# Tuning an antibody Fv against odorant-binding protein 28a

The target is general odorant-binding protein 28a from Drosophila melanogaster.

Target sequence: FDEKEALAKLMESAESCMPEVGATDADLQEMVKKQPASTYAGKCLRACVMKNIGILDANGKLDTEAGHEKAKQYTGNDPAKLKIALEIGDTCAAITVPDDHCEAAEAYGTCFRGEAKKHGLL

Starting heavy (HC) and light (LC) chains, each numbered sequentially: VH: QVQLVQSGAEVKKPGASVKVSCKASGYTSTSYYMHWVRQAPGQGLEWMGRIRVSKGIIKYAPRLQDRVTMTRDTSTSTVYMELSSLRSEDTAVYYCARQDGSSGLYWGQGTTVTVSS VL: DVVMTQSPLSLPVTLGQPASISCKSSQSLSITFDMNMLNWFQQRPGQSPRRLIYEASKRDSGVPDRFSGSGSGTDFTLKISRVEAEDVGVYYCMQDSVFTWTFGQGTRLEIK

Structure prediction before any mutation:
Amino acid sequence: FDEKEALAKLMESAESCMPEVGATDADLQEMVKKQPASTYAGKCLRACVMKNIGILDANGKLDTEAGHEKAKQYTGNDPAKLKIALEIGDTCAAITVPDDHCEAAEAYGTCFRGEAKKHGLL
Amino acid sequence: QVQLVQSGAEVKKPGASVKVSCKASGYTSTSYYMHWVRQAPGQGLEWMGRIRVSKGIIKYAPRLQDRVTMTRDTSTSTVYMELSSLRSEDTAVYYCARQDGSSGLYWGQGTTVTVSS
Amino acid sequence: DVVMTQSPLSLPVTLGQPASISCKSSQSLSITFDMNMLNWFQQRPGQSPRRLIYEASKRDSGVPDRFSGSGSGTDFTLKISRVEAEDVGVYYCMQDSVFTWTFGQGTRLEIK
């Protein structure tokens, strides 16, 4: 697993999304620092990125199967990390989210951050 | 191995423009950033901007954004930096630098641009 | 806009003695995957810059192990355990947290 290559792909997606949703550099900084979105455009940036990497579907819902594949890819064959990532993904996929895809993306993000805290990851 | 070769030294008059090229050879992926950095005589390093070569997405340093233009030609693996309305304080060595998604960072040899009346 | 502040700006050192350079960022450089996006460069007289350290603490290829980096968030340090004559030059820290670069002012290392 190459963290710098993963970051570069995330940034490519985010920078392609920014003009589309009207997001600013401040919105991007919040996302890469894993902070809550402070603007609606920042929420839309996250939705656009999540759709581009395939974990948010066309209906604004978390794609559980794609989420499992990402969890396997990013845990580097560490069984303990993989178990935690799958638990967080399954828990957050079950939440009720707004119909607005931008608000849904932030709701999922809030769930991920909250679950990460419960596991001592934040 | 990645190598970056820049165009040759330039002497310009105030008010002119200069266009510096940077050609990448070796590993030919377009999945990288090309940065431009300059250094005036006796001064520190100044970042000018960068381009994501795969998508052509650009970010310029705010201080230079009105005068700098970056372009790429993926068919020749070449990136260009053009600086317009040249002033004597633009006299510097101009470097291209390639940043890959891995740990890779590669520098061109530098291009001296001299702006004199 | 991220501001990078180095200290000291001039560092005279006796050969064989340790050297330490501080770099402070106006914003945290800790991002996704807990990476601290802080780099250290060496520029010898008349040469282009050479990266020594990336991600705060990782030595670049071919860099001697007498160079080490540490720190996180906003405070970072470059250390040279035993200064050699070839270490003369200017050292820059640089942030690249969103692939936009900001250099510190530079620290001139000299042998006294």
């Amino acid at each position: 697993f190459d963290e710098k290559e993963a970051l570069a792909k995330l940034m490519e997606s985010a920078e392609s999304c920014m003009p589309e949703v009207g997001a600013t550099d401040a919105d991007l900084q919040e996302m890469v620092k894993k902070q809550p979105a402070s603007t609606y455009a920042g929420k839309c940036l996250r939705a656009c990125v999540m759709k581009n990497i395939g974990i948010l579907d066309a209906n604004g819902k978390l794609d559980t199967e794609a989420g499992h594949e990402k969890a396997k890819q990013y845990t580097g064959n560490d069984p303990a990390k993989l178990k935690i990532a799958l638990e967080i993904g399954d828990t957050c996929a079950a939440i009720t989210v707004p119909d607005d895809h931008c608000e849904a993306a932030e709701a999922y993000g809030t769930c991920f951050r909250g679950e990460a805290k419960k596991h001592g990851l934040l | 191995q990645v190598q970056l070769v820049q165009s040759g030294a330039e002497v310009k008059k105030p008010g002119a423009s200069v266009k510096v090229s940077c050609k990448a050879s070796g590993y030919t992926s377009t999945s990288y950033y090309m940065h431009w950095v300059r250094q005036a005589p006796g001064q520190g390093l100044e970042w000018m901007g960068r381009i994501r070569v795969s998508k052509g997405i650009i970010k310029y340093a705010p201080r230079l954004q009105d005068r700098v233009t970056m372009t790429r030609d993926t068919s020749t693996s070449t990136v260009y930096m053009e600086l317009s309305s040249l002033r004597s304080e633009d006299t510097a060595v101009y470097y291209c630098a390639r940043q890959d998604g891995s740990s890779g960072l590669y520098w061109g040899q530098g291009t001296t641009v001299t702006v004199s009346s | 806009d991220v501001v990078m502040t180095q200290s000291p700006l001039s560092l005279p050192v006796t050969l064989g003695q340790p050297a330490s350079i501080s770099c402070k960022s106006s914003q945290s450089l800790s991002i996704t995957f807990d990476m601290n996006m802080l780099n250290w460069f060496q520029q010898r007289p008349g040469q282009s810059p050479r990266r020594l350290i990336y991600e705060a603490s990782k030595r670049d290829s071919g860099v001697p192990d007498r160079f080490s980096g540490s720190g996180s968030g906003t405070d970072f340090t470059l250390k040279i355990s035993r200064v050699e004559a070839e270490d003369v030059g200017v050292y820059y820290c640089m942030q690249d947290s969103v692939f936009t670069w900001t250099f510190g002012q530079g620290t001139r290392l000299e042998i006294k």

Every structure and binding effect described here is predicted by computation rather than measured.

## The heavy-chain loops

Q: What does HC Arg52Phe, in CDR-H2, do to the starting design?

A: Predicted binding is about the same, so the start remains the running best. A salt bridge to target Glu12 becomes ring packing, and HC Tyr33 gains a hydrogen bond to target Glu15, which may compensate.

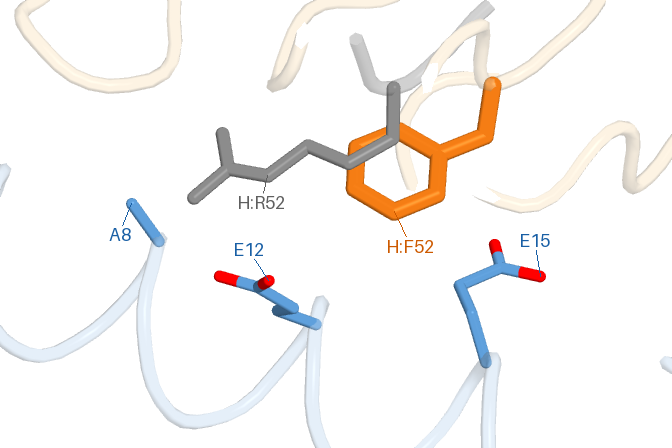
HC Arg52Phe near target Ala8, Glu12 and Glu15, with the old side chain gray, the new one orange and target residues blue. Throughout, dashed lines are the polar contacts of just the one model drawn; the text goes by what most predictions agree on, which may be fewer bonds.

Q: How do HC Ser54Tyr, Lys59Tyr and Gly101Gln fare together?

A: This variant is predicted to bind far more weakly. HC Ser54 loses its hydrogen-bonding side chain beside target Glu12, and HC Lys59 the charge that pairs with target Asp25. The variant cannot be placed reliably, so its contacts are unknown.

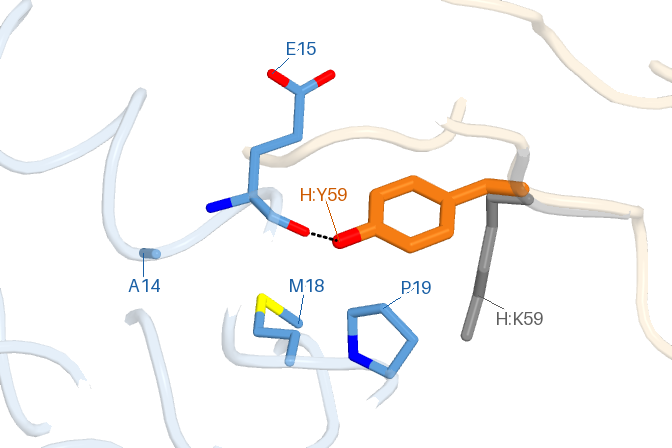
HC Lys59Tyr with target Ala14, Glu15, Met18 and Pro19, the old binder overlaid on the new pose.

Q: What follows from HC Gly101Asn and Ser103Asp with LC Ser28Asp?

A: They are predicted to destabilize the complex. In CDR-H3, Asn101 hydrogen-bonds to target Glu5 and Asp103 forms a salt bridge with target Lys4. However, CDR-L1 loses backbone hydrogen bonds to target Val32 and Lys33, which may outweigh those gains.

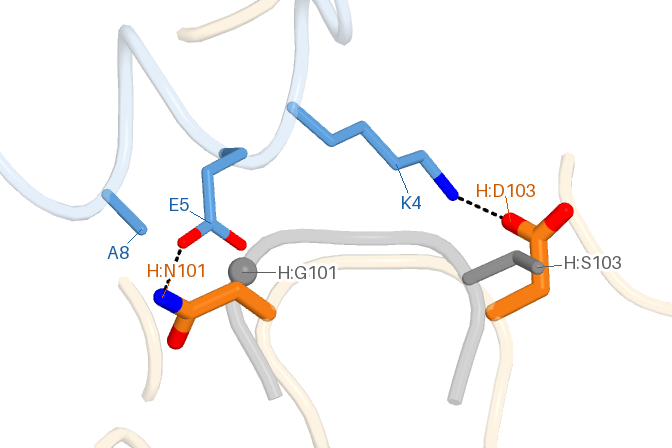
HC Gly101Asn and Ser103Asp with target Lys4, Glu5 and Ala8.

Q: And HC Ser103Asp alone?

A: Predicted binding hardly changes. The serine has no steady contact, and the aspartate only grazes target Lys4. The previous loss therefore probably involves the other mutations.

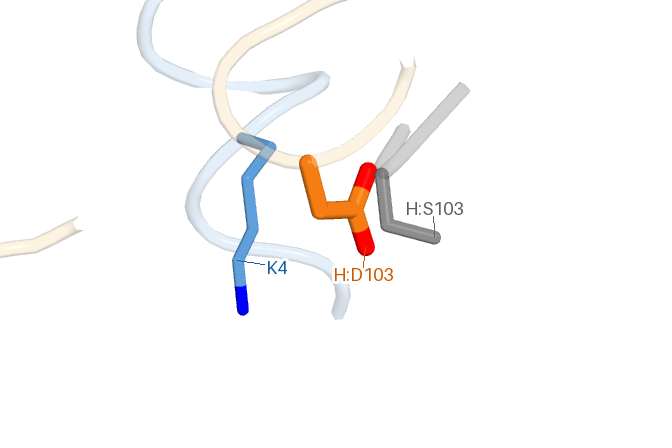
HC Ser103Asp beside target Lys4.

## Both chains along the target helices

Q: What happens with HC Arg50Lys plus LC Gln27Trp and Phe33Gln?

A: The result is a poorer predicted binder, in a shifted pose. HC Lys50 keeps the salt bridge to target Glu15. LC Trp27 trades a hydrogen bond to target Lys33 for packing against Asp25, Ala26 and Gln29, while LC Gln33 gives up the ring's packing against target Phe1, Glu3 and Ala6.

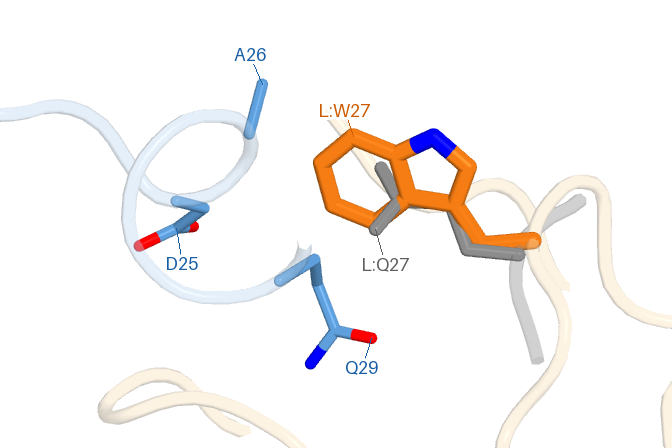
LC Gln27Trp with target Asp25, Ala26 and Gln29, the old binder overlaid on the new pose.

Q: How does HC Gly101Val combine with LC Ile31Asp?

A: The variant is predicted to bind more weakly. HC Val101 adds packing against target Glu5 and Ala8, but LC position 31 goes from touching target Leu7 and Val32 to Leu7 alone. A carboxylate probably suits this hydrophobic patch poorly.

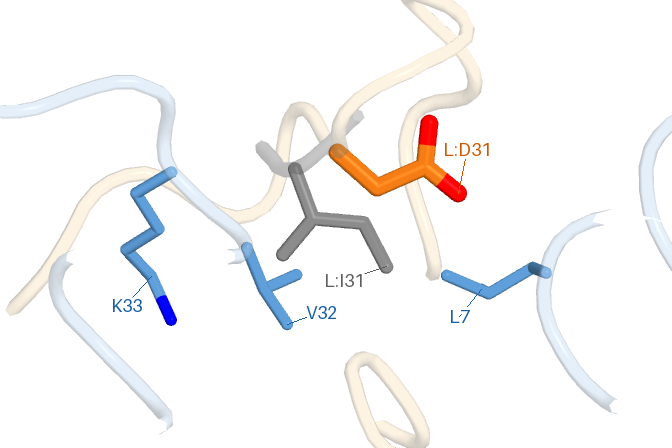
LC Ile31Asp with target Leu7, Val32 and Lys33.

Q: What about HC Ser31Arg and Gly101Val with LC Val98Asn?

A: Predicted binding stays level. HC Arg31, in CDR-H1, forms salt bridges with target Glu5 and Glu12, and HC Val101 again meets target Glu5 and Ala8. LC Asn98 reaches beyond target Met11 to Leu28 and Gln29. HC Ser54 and Lys55 lose their contacts with target Glu12, possibly offsetting this.

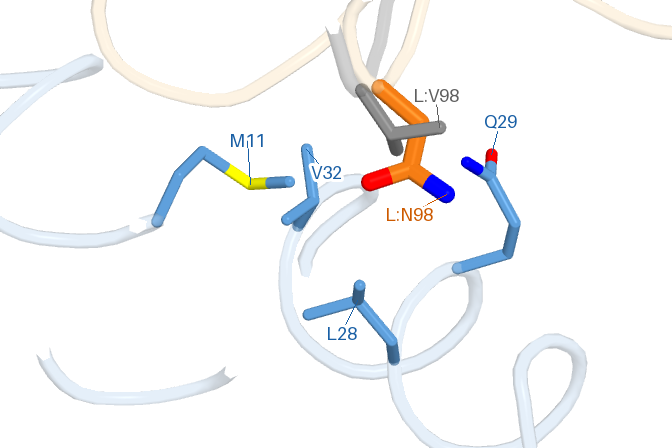
LC Val98Asn with target Met11, Leu28, Gln29 and Val32.

Q: What does HC Ile57Phe do in CDR-H2?

A: It is predicted to stabilize the complex, and the variant becomes the running best. Isoleucine rests against target Glu15, whereas phenylalanine covers Glu12, Glu15 and Ser16. The broad ring seems to fit this helical face, where even charged side chains offer aliphatic carbons for packing.

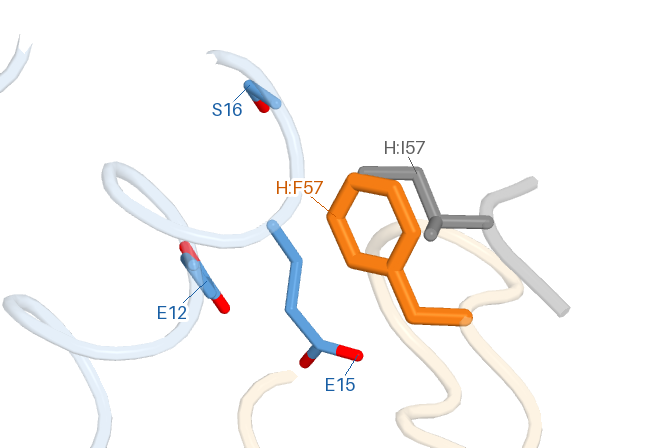
HC Ile57Phe with target Glu12, Glu15 and Ser16.

## The light-chain loops and their neighbors

Q: With HC Phe57 in place, how do HC Gly101Val and LC Phe99Tyr fare?

A: There is no clear change in predicted binding, although the pose shifts. HC Val101 touches target Ala8, while LC position 99, in CDR-L3, keeps target Met11 but loses Lys4, Leu7 and Ala8.

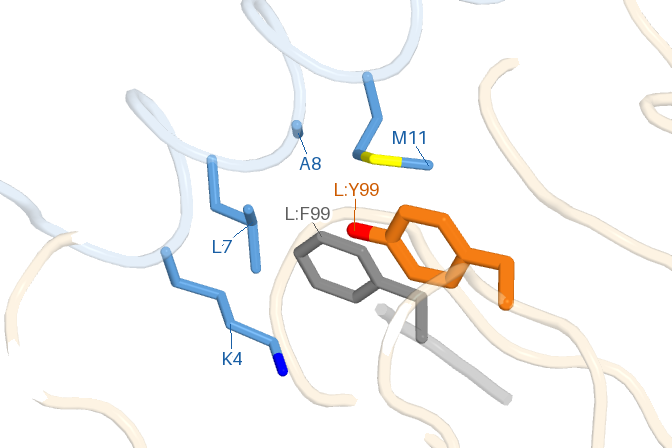
LC Phe99Tyr with target Lys4, Leu7, Ala8 and Met11.

Q: What is the effect of LC Met35Arg in CDR-L1?

A: The complex is predicted to be about equally stable. Arginine keeps the packing against target Glu3 and adds a salt bridge, but also approaches target Lys81. Attraction and repulsion may cancel.

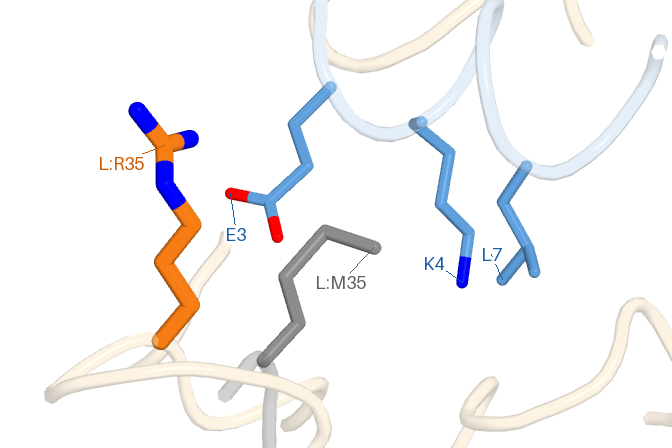
LC Met35Arg with target Glu3, Lys4 and Leu7.

Q: What about HC Ser54Lys with LC Met35His?

A: This is a much poorer predicted binder. HC Lys54 turns a hydrogen bond to target Glu12 into a salt bridge, and LC His35 adds hydrogen bonds to target Glu3 and Lys81. These contacts do not explain the drop, though the pose shifts and HC Arg52 loses a salt bridge to target Glu5.

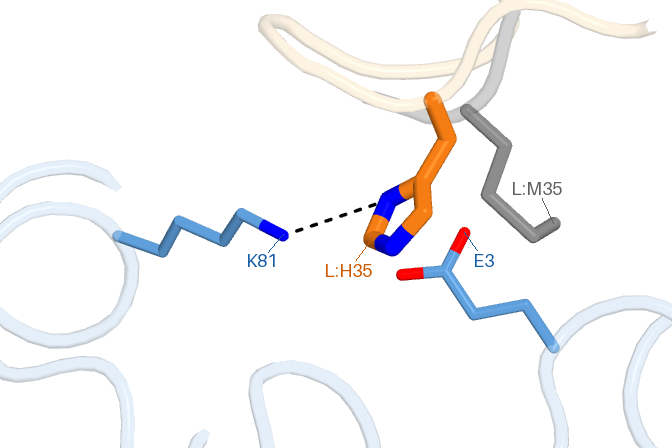
LC Met35His with target Glu3 and Lys81, the old binder overlaid on the new pose.

Q: How do LC Ile31Asp and Phe99Tyr behave together?

A: They are predicted to destabilize the complex greatly. LC position 31 loses a backbone hydrogen bond to target Lys34 and only skims the surface, while LC Tyr99 retains target Leu7, Ala8 and Met11. Both variants carrying LC Asp31 lose ground, making it the likelier cause, though it is never tested alone.

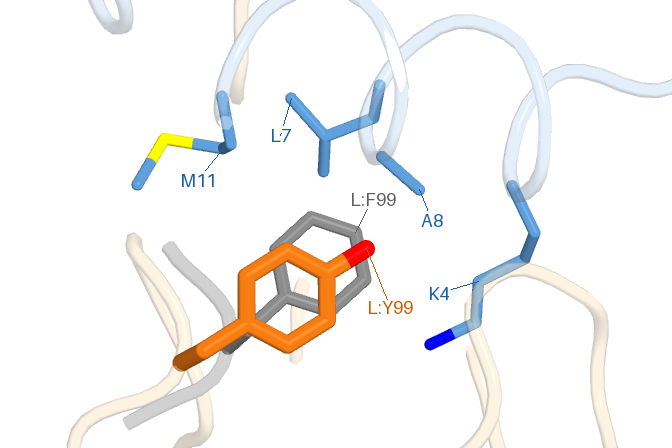
LC Phe99Tyr beside target Lys4, Leu7, Ala8 and Met11.

## CDR-H3 and the surrounding loops

Q: What does HC Gln99Leu do?

A: Predicted binding is essentially unchanged. Either side chain only brushes target Lys4, so this CDR-H3 position appears to contribute little directly.

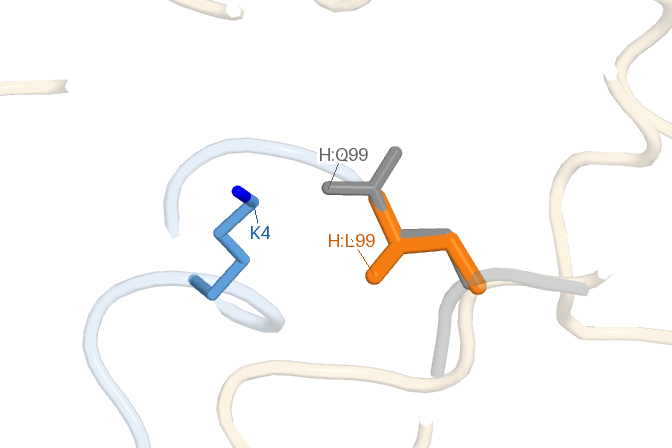
HC Gln99Leu beside target Lys4.

Q: What comes of HC Arg52Tyr and Gly101Val with LC Thr32Met?

A: The variant is predicted to bind slightly more tightly and becomes the running best. HC Tyr52 gives up salt bridges to target Glu5 and Glu12, but hydrogen-bonds to Glu12 and removes a like charge near target Lys9. HC Val101 meets target Ala8. Where threonine makes little contact, LC Met32 lies against target Leu7, Leu10 and Lys34, its backbone hydrogen-bonded to target Val32. A flexible, nonpolar side chain plausibly suits those leucines, but the gain belongs to the trio.

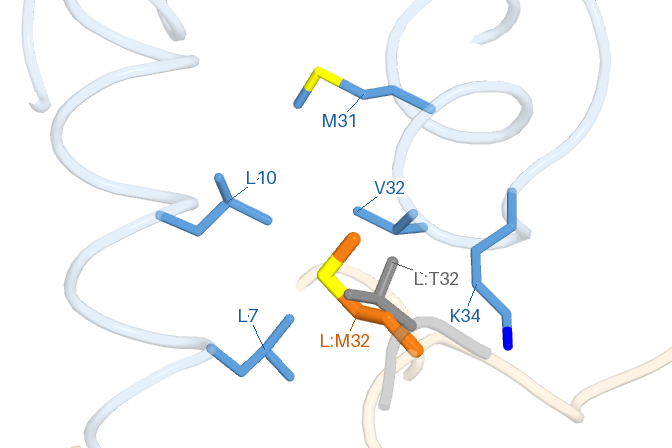
LC Thr32Met with target Leu7, Leu10, Met31, Val32 and Lys34.

Q: On that background, what do HC Ser31Arg and LC Ser97Leu do?

A: They give a better predicted binder, and both are carried forward. Neither serine engages the target much. HC Arg31 now pairs with target Glu5 and Glu12, and LC Leu97 sits against target Gln29 and Lys33. Elsewhere, LC Glu55 gains a salt bridge to target Lys4. Longer reach may help, although HC Arg31 also appears in an earlier neutral variant.

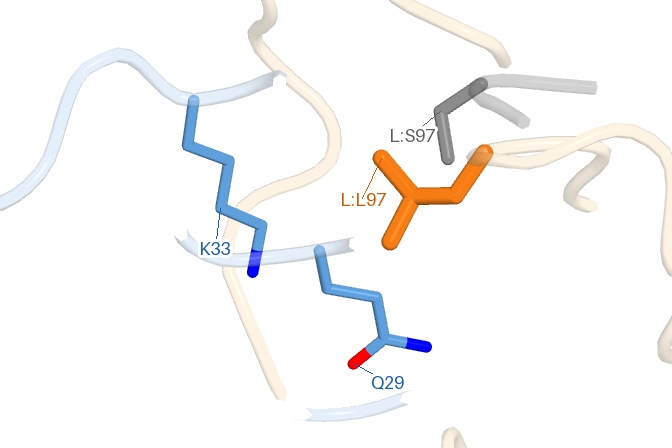
LC Ser97Leu with target Gln29 and Lys33.

Q: How does HC Tyr52Ile fare with LC Glu55Tyr and Leu97Trp?

A: This variant is predicted to bind far more weakly. HC Ile52 cannot keep the hydrogen bond to target Glu12, and LC Tyr55, in CDR-L2, loses the salt bridge to target Lys4. LC Trp97 contacts target Val32 and Lys33, leaving Gln29. Lost polar contacts, added bulk or both could be responsible.

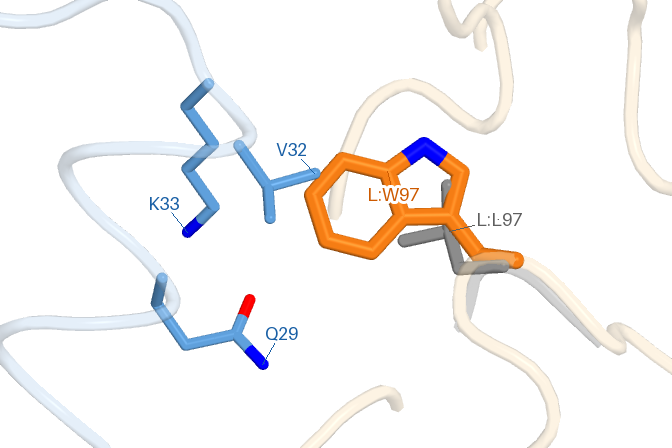
LC Leu97Trp with target Gln29, Val32 and Lys33, the old binder overlaid on the new pose.

Q: What happens with HC Ser54Lys and LC Asn36Asp?

A: Predicted binding holds steady, and the running best stands. LC position 36 has no steady contact either way. HC Lys54 gains a salt bridge to target Glu12 as HC Arg31 loses its own, suggesting competition for one partner.

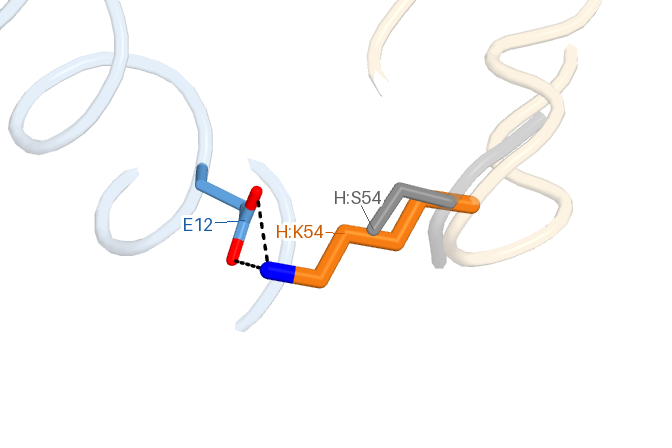
HC Ser54Lys beside target Glu12.

## The whole interface

The overall best carries HC Ser31Arg, Arg52Tyr, Ile57Phe and Gly101Val with LC Thr32Met and Ser97Leu. It is predicted to bind far more tightly than the start, with a confidently modelled interface.

Final sequences: VH: QVQLVQSGAEVKKPGASVKVSCKASGYTSTRYYMHWVRQAPGQGLEWMGRIYVSKGFIKYAPRLQDRVTMTRDTSTSTVYMELSSLRSEDTAVYYCARQDVSSGLYWGQGTTVTVSS VL: DVVMTQSPLSLPVTLGQPASISCKSSQSLSIMFDMNMLNWFQQRPGQSPRRLIYEASKRDSGVPDRFSGSGSGTDFTLKISRVEAEDVGVYYCMQDLVFTWTFGQGTRLEIK

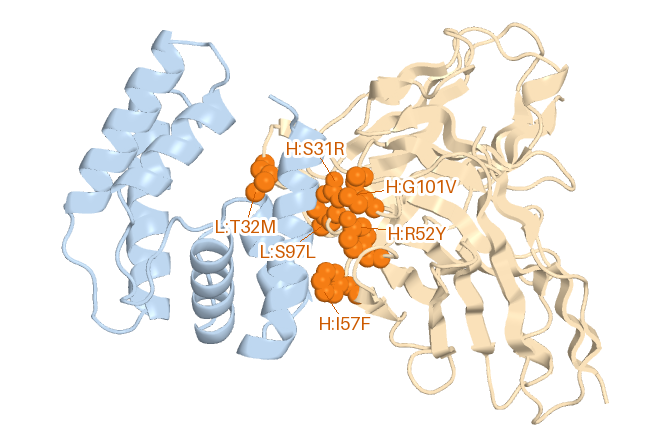
The final complex, with the target pale blue, the binder pale orange and side chains that differ from the start as orange spheres.

Along the target's acidic helical face, the predictions favor a mix of positive charges and aromatic rings. HC Arg31 and Arg50 pair with target Glu5, Glu12 and Glu15, while HC Tyr52 and Phe57 lie against the helix. Only HC Phe57 shows a predicted gain as a single mutation. Farther along, HC Lys59 pairs with target Asp25.

Against target Leu7, Leu10, Met11 and Val32, the predictions favor nonpolar side chains: LC Ile31, Met32 and Phe99. LC Phe33, LC Leu97 and HC Val101 extend the packing, CDR-L1 makes backbone hydrogen bonds to target Val32 and Lys33, and acidic LC Glu55 meets target Lys4.

The predictions argue against aspartate at LC 31 and, less firmly, at LC 28. They also disfavor combinations that remove the LC Phe33 ring or replace HC Lys59 or LC Glu55 with tyrosine. An extra salt bridge does not reliably improve predicted binding, particularly when its partner is already engaged or a like charge lies nearby.